# Fitting a helical minibinder to a Bacteroides methyltransferase

Arginines lie close to exposed nonpolar side chains at this site on the methylated-DNA--[protein]-cysteine S-methyltransferase of Bacteroides sp. The chemical problem was to cover the greasy surface without stranding charged groups away from water or a partner.

Target sequence: MRLSIPEPVYLHEFPTPWGATLMLADKCGRLALCDWTSSRHFGPHLSALSTERHHRITPLLSRTAAELSEYFDGQRRAFDIPLADASTPFMAKVRSALLTIPYGEQTTYKMLAALAGMPAGVRAVARGVALNPLSIIVPCHRVVGSDHSLTGYAGGLSVKEALLNLEAANRL

Starting binder, 63 residues: MTKEEKIKRFKKEYDKKLKEYDKIEDAYEKTGKWTEKERFKFFKKYLKFLDKAFKKYEKIKKE

Here is the predicted structure of the unmutated complex.
Amino acid sequence: MRLSIPEPVYLHEFPTPWGATLMLADKCGRLALCDWTSSRHFGPHLSALSTERHHRITPLLSRTAAELSEYFDGQRRAFDIPLADASTPFMAKVRSALLTIPYGEQTTYKMLAALAGMPAGVRAVARGVALNPLSIIVPCHRVVGSDHSLTGYAGGLSVKEALLNLEAANRL
Amino acid sequence: MTKEEKIKRFKKEYDKKLKEYDKIEDAYEKTGKWTEKERFKFFKKYLKFLDKAFKKYEKIKKE
């Protein structure tokens, strides 16, 4: 079963020092996927979002690639990219909470659950974080355990640590 | 039941079910036995479950 996004969809792979991401834009010029190709959820996310796919760098994907380049260079702290709707009301709440975490800062899953309006649902919110289809741009890497352990990340813990270190170094 | 008691019961019930989903996913990922079709069906079921949990929590909050 497909999620409801406008088709056809357009794809562009963006390489980083820590692995490749795949970006997917809908025909309305909104970003629907930005995920590490190494993620365990990458295949399901891609299958859920598209049946007709074109490898074409669109204006939206070109802008996204440019903003990601600036981010990895330490020059960009916030993204100005239109995002496709979240798949469910739950995922929308998790996304909104994630987007409140400032560049170079971290929060806990407990605090994020409170921000998402589910303070008693920490485990459910943590799974919502893990299922985020818009890595980096929606900053799921900024959520850590209450003991500051990294606990998990779609691109792997070494990538999560690298993203956090990049942000800490450029926080000013 | 009080709102507080409903929330505690929600947490216990849904945390247990979430752990079951996690175990199923981990077991199949480890064995490589899932087809892409089966992975997608499980992924959709998991998203629906999380959204149902959210909706139930919202109902308790509004009471």

Every structure and outcome here was computed, by predicting the complex and assessing its interface, and none was measured. Each step made substitutions in the best design so far. Residues belong to the binder unless marked as the target's.

## The nonpolar face of helix 2 and its flanks

The first step combined K11->M and Y57->L. K11, on helix 1, grazed target A120, while Y57, on helix 2, lay against target M118, P119 and A120 and hydrogen-bonded to the A120 backbone. Predicted affinity was far lower, and the model could not place the binder reliably. Leucine lacks tyrosine's ring and hydroxyl, a plausible cost.

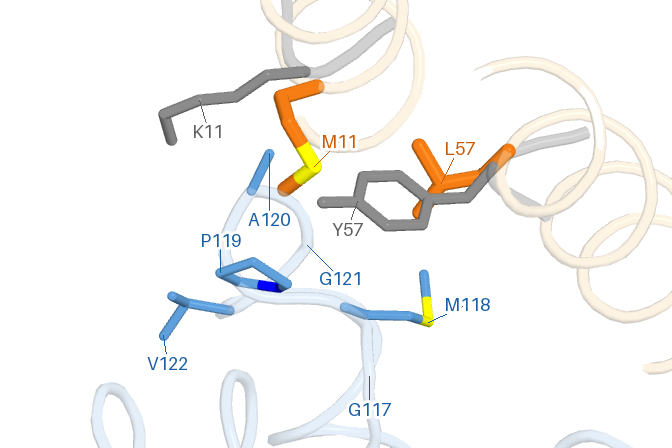
Y57->L and K11->M overlaid on the earlier pose near target M118, P119 and A120, with old side chains gray, new ones orange and target residues blue. Each close-up shows one of several predicted models, with close polar atoms joined by dashes; a bond that most other predictions lack is treated as absent in the text.

Next came E29->R and L50->R. E29 brushed target R40, and L50 nestled against target F90, A124 and R127. The variant underperformed badly in silico. No dependable pose emerged, perhaps because both substitutions brought positive charge toward arginines.

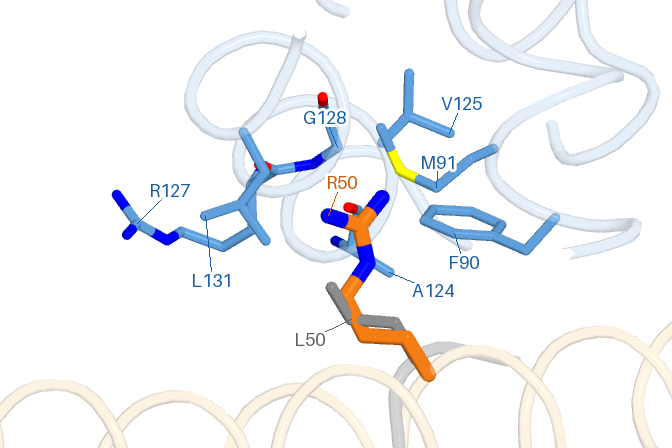
L50->R overlaid on the earlier pose, among target F90, A124 and R127.

L50->R was then paired with F43->A, replacing a ring that touched target P44, H45, A48 and L131. By the model, this design was far less likely to bind. Its placement was also uncertain. Suspicion fell on the shared arginine, though it was never tested alone.

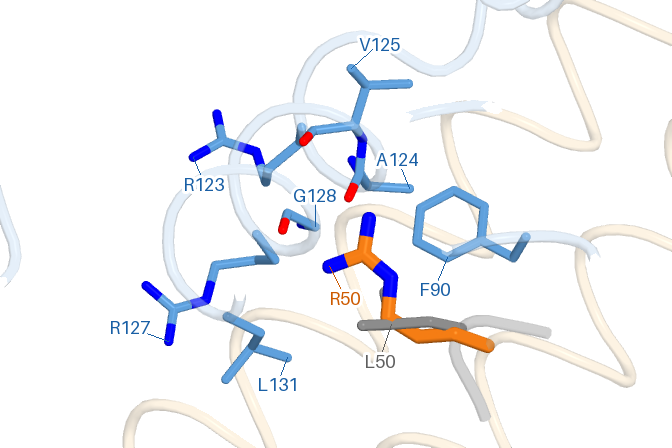
L50->R superimposed on the earlier pose, beside target F90, R127 and L131.

## Around target R123 and along helix 2

The following step made K19->D and F40->L. K19 had pressed against the like-charged target R123, and F40 against target S47 and A48. Predicted affinity was much higher, and this became the best design so far. D19 formed a salt bridge with target R123, L40 kept the old contacts, and E25 gained a salt bridge to target R40. Relief of repulsion seemed the likeliest cause, although L40 may have contributed.

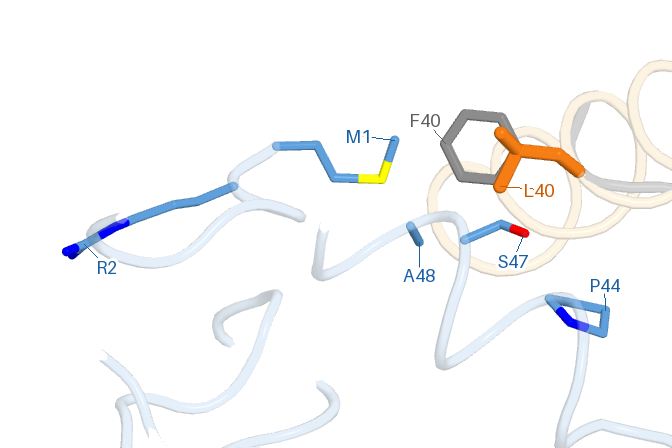
F40->L beside target P44, S47 and A48.

K11->E and L47->F altered a glancing contact with target A120 and a leucine resting on target M1 and M91. The pair greatly underperformed in silico, leaving no trustworthy pose. Phenylalanine may have been too bulky beside the methionines.

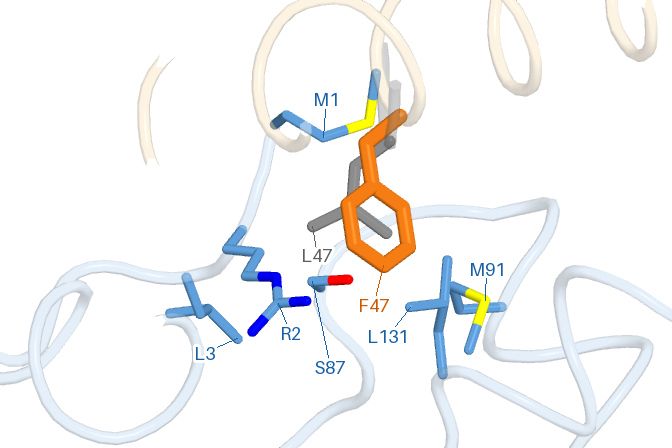
L47->F near target M1, L3 and M91.

F43->Y came with D51->H. F43 now touched target P44, H45 and L131, while D51 met target T88 and F90 and hydrogen-bonded to the F90 backbone. Predicted affinity was far lower. Y43 exchanged target H45 for H41, and H51 touched target T88 and P89 without the backbone bond, possibly the costlier loss.

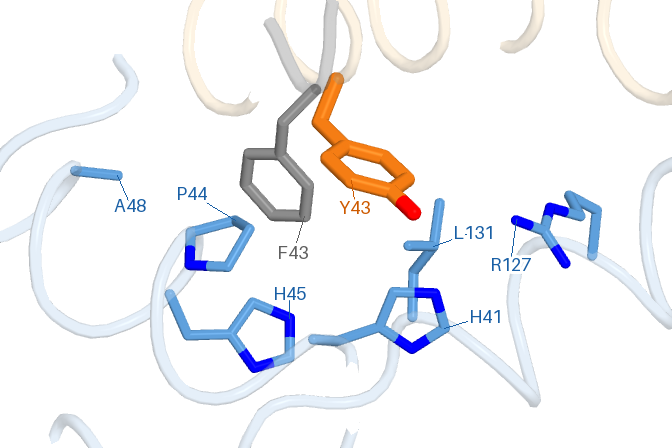
F43->Y among target H41, P44, H45 and L131.

Another step combined L40->W, at the contact with target S47 and A48, and D51->F, at that same backbone bond. The model judged binding far less likely and found no convincing arrangement. Phenylalanine's side chain could not supply the bond, and tryptophan may have crowded its neighbors.

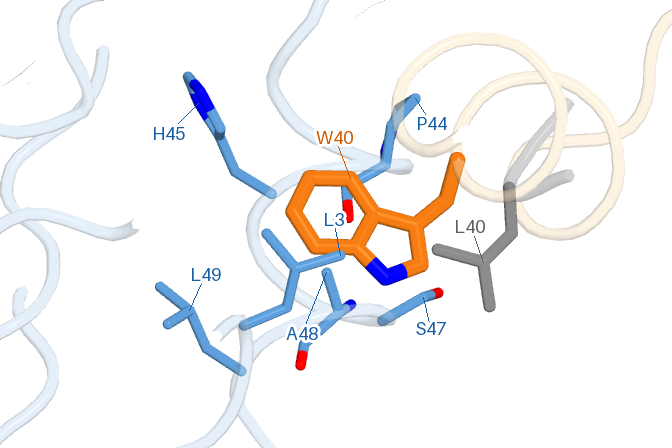
L40->W overlaid on the earlier pose, near target S47 and A48.

## The target's F90 and M118 patch and nearby arginines

E29->W and Y57->V replaced a glutamate lying on target R40 and the tyrosine spanning target M118 to A120. Predicted affinity was lower. W29 kept its contact and K11 settled against target A120, but V57 only skimmed target M118. As with leucine, a short aliphatic group probably could not replace tyrosine's reach and hydrogen bond.

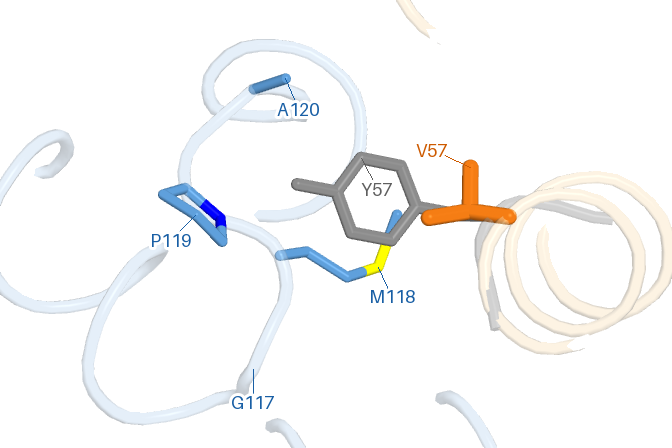
Y57->V beside target M118, P119 and A120.

D15->K and F54->L followed. D15 had touched target R123, with a backbone hydrogen bond, and F54 had covered target P89, F90, K93 and M118. This variant underperformed severely in silico and could not be positioned with confidence. Repulsion from the arginine, loss of the ring, or both could explain it.

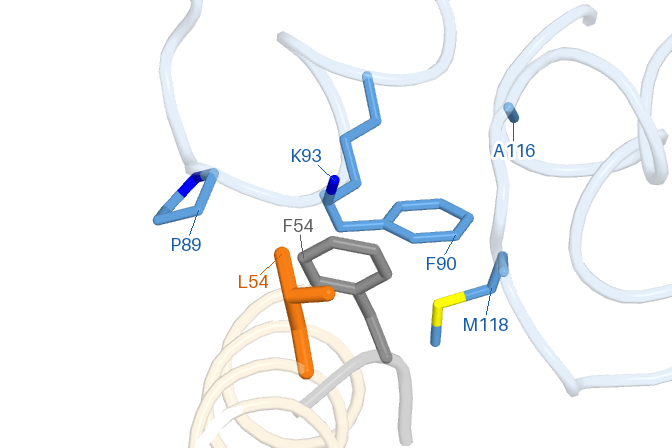
F54->L among target P89, F90, K93 and M118.

D51->N revisited the contact with target T88 and F90, alongside K52->E at a position with no steady partner. Predicted affinity was essentially unchanged, and neither was kept. N51 preserved the packing and backbone bond, suggesting that a small polar group mattered more here than charge.

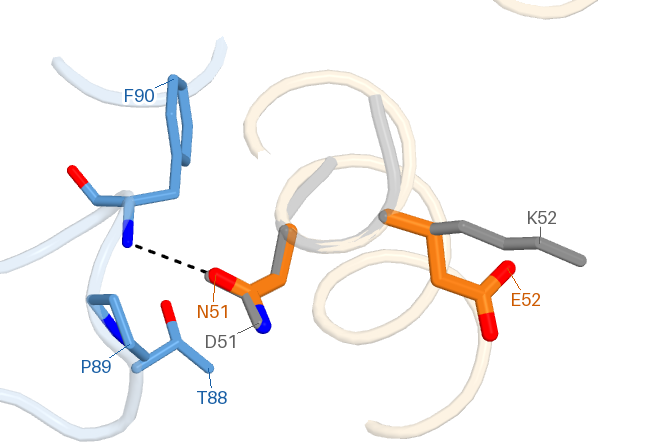
D51->N and K52->E, with target T88, P89 and F90.

On helix 1, D22->N and E25->L replaced two acids. D22 had formed salt bridges with target R123 and R127, while E25 paired with target R40 and hydrogen-bonded to target H41. Binding became much less likely, by the model, and the pose was unresolved. The arginines had probably lost useful countercharges.

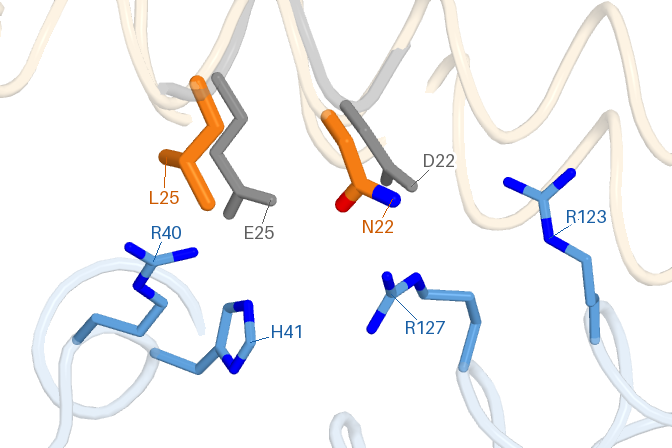
D22->N and E25->L overlaid on the earlier pose, facing target R40, H41, R123 and R127.

D19->S and F54->Y changed a salt-bridge partner of target R123 and the ring beside target F90. The design performed about equally in silico and was not adopted. S19 hydrogen-bonded to the arginine, and Y54 retained the ring's contacts. Removing lysine from position 19 may therefore have mattered more than adding an acid.

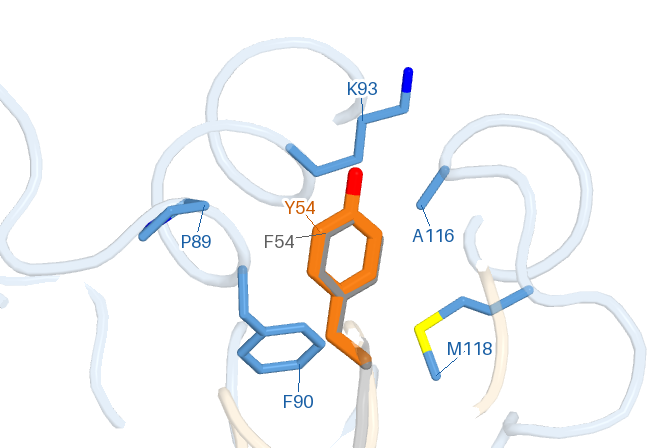
F54->Y against target P89, F90, K93 and M118.

E25->Y and F54->S then changed the acid facing target R40 and H41, together with that same ring. Predicted affinity was far lower, with no reliable complex to inspect. Both positions had figured in earlier losses, so either the missing charge or the missing aromatic surface could have been responsible.

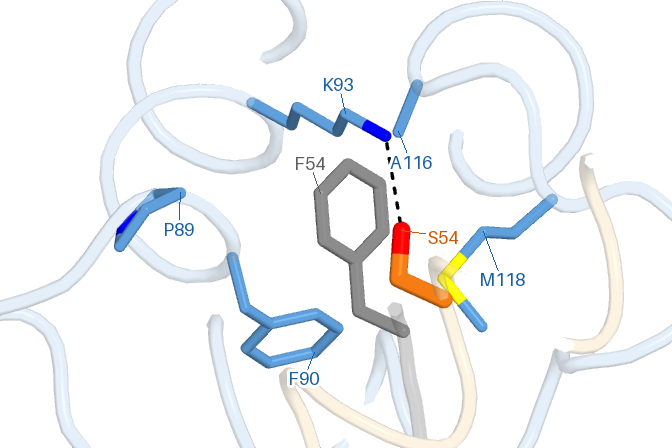
F54->S near target P89, F90 and M118.

## From the target's N-terminus and P44 to R123 and R127

F43->H and K44->L replaced the ring on target P44, H45 and L131 and a lysine lying on target M1 and L3. The variant outperformed the best design so far in silico, and both substitutions were carried forward. H43 retained only target P44, L44 rested on target L3, and E25 gained packing against target R40. Leucine may have suited its nonpolar neighbor better, but the contacts did not clearly explain the gain.

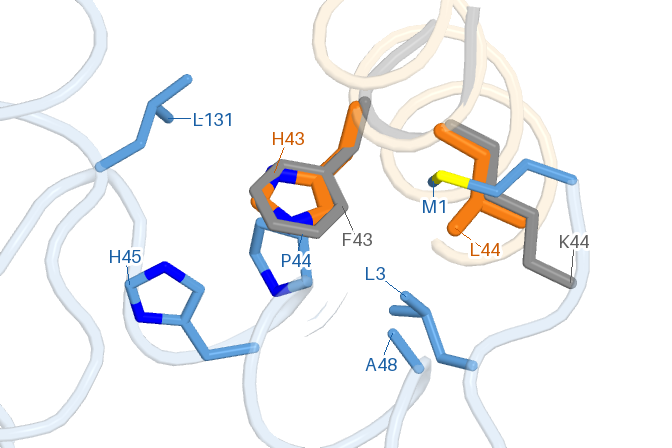
F43->H and K44->L near target L3, P44 and H45.

K48->E and L50->I came next. K48 scarcely reached target M1, whereas L50 sat against target F90, A124 and R127. The model rated binding far less likely and gave no credible pose. Together with the arginine variants, this suggested a need for leucine's particular shape, though E48 could have shared the blame.

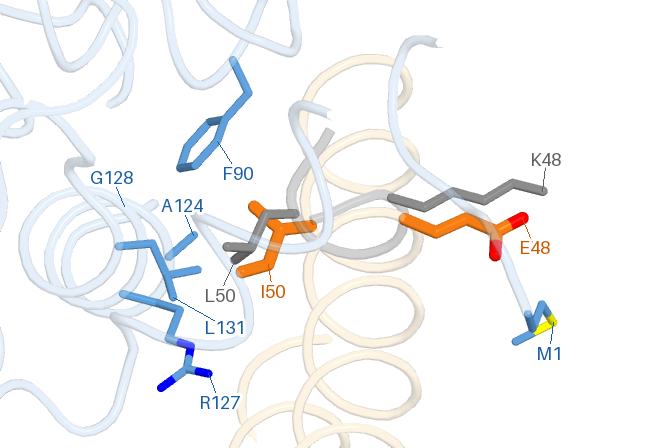
L50->I and K48->E, with target M1, F90, A124 and R127.

R39->I and L44->K changed residues touching target P44 and L3, respectively. Predicted affinity was much lower. I39 kept its contact, but K44 only grazed target L3. New salt bridges from D15 to target R123 and E29 to target R40 did not compensate, nor did Y14 meeting target A124. This fitted a preference for leucine at 44, without excluding a role for R39.

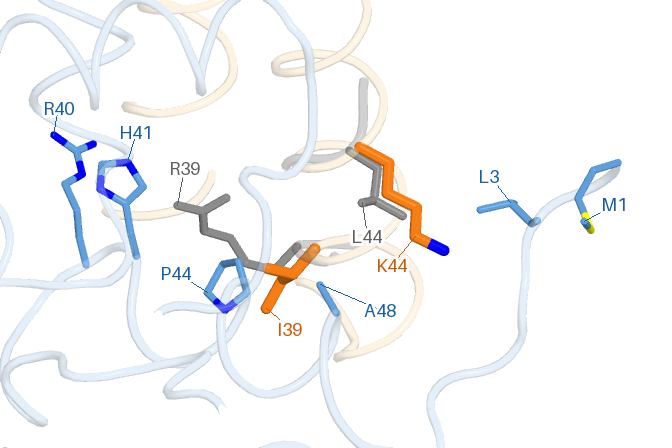
R39->I and L44->K beside target L3 and P44.

L18->I was combined with D51->N. L18 had leaned on target R123 and A124, and D51 still held target T88 and F90. By the model, this design was more likely to bind, and it became the best design so far. I18 added a contact with target R127, while N51 kept the backbone bond. Asparagine's earlier neutral showing pointed toward isoleucine, although no step isolated it.

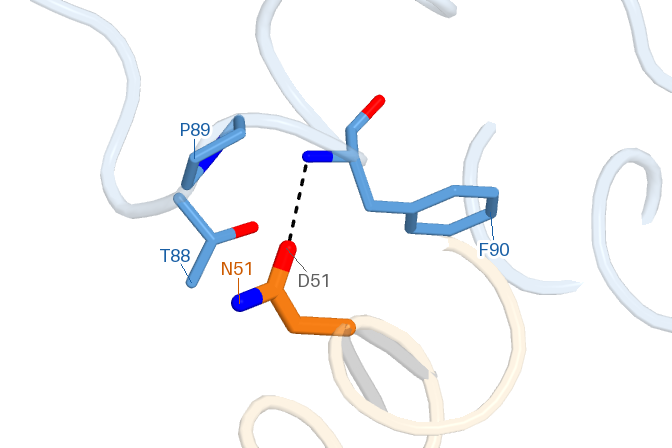
D51->N beside target T88, P89 and F90.

D15->W and K48->F replaced an acid lying on target R123 and a lysine just reaching target M1. The pair underperformed heavily in silico, with no well-defined pose. As with lysine at 15, losing an acid near the arginine may have hurt, as might the added bulk.

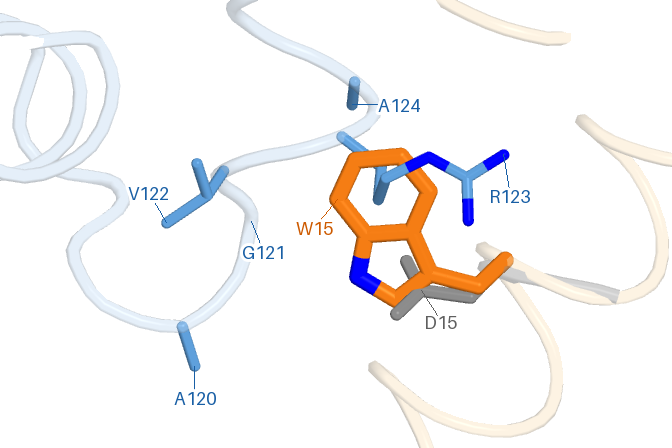
D15->W overlaid on the earlier pose, near target A120, R123 and A124.

## The whole interface

The overall best design carried L18->I, K19->D, F40->L, F43->H, K44->L and D51->N. Its predicted affinity was far higher than the starting binder's, and its interface was modelled with confidence.

Final sequence: MTKEEKIKRFKKEYDKKIDEYDKIEDAYEKTGKWTEKERLKFHLKYLKFLNKAFKKYEKIKKE

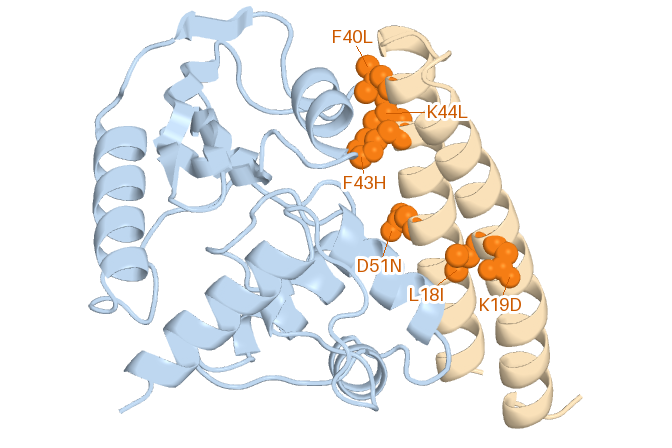
The final complex, with the target pale blue, the binder pale orange and side chains that differ from the start as orange spheres.

Because substitutions came in pairs, preferences at single positions remained inferences. On helix 1, the predictions favored acids at 15, 22 and 25 facing target R123, R127 and R40, aspartate or serine at 19, and isoleucine at 18. On helix 2, they favored leucines at 40, 44, 47 and 50, histidine at 43 when paired with L44, and an aromatic ring at 54. They also favored hydrogen bonds to the target backbone, from aspartate or asparagine at 51 to target F90 and from tyrosine at 57 to target A120.

The predictions argued against positive charge facing the arginines, rings at 47 or 51, reshaping L50, and trading the aromatics at 54 and 57 for smaller side chains.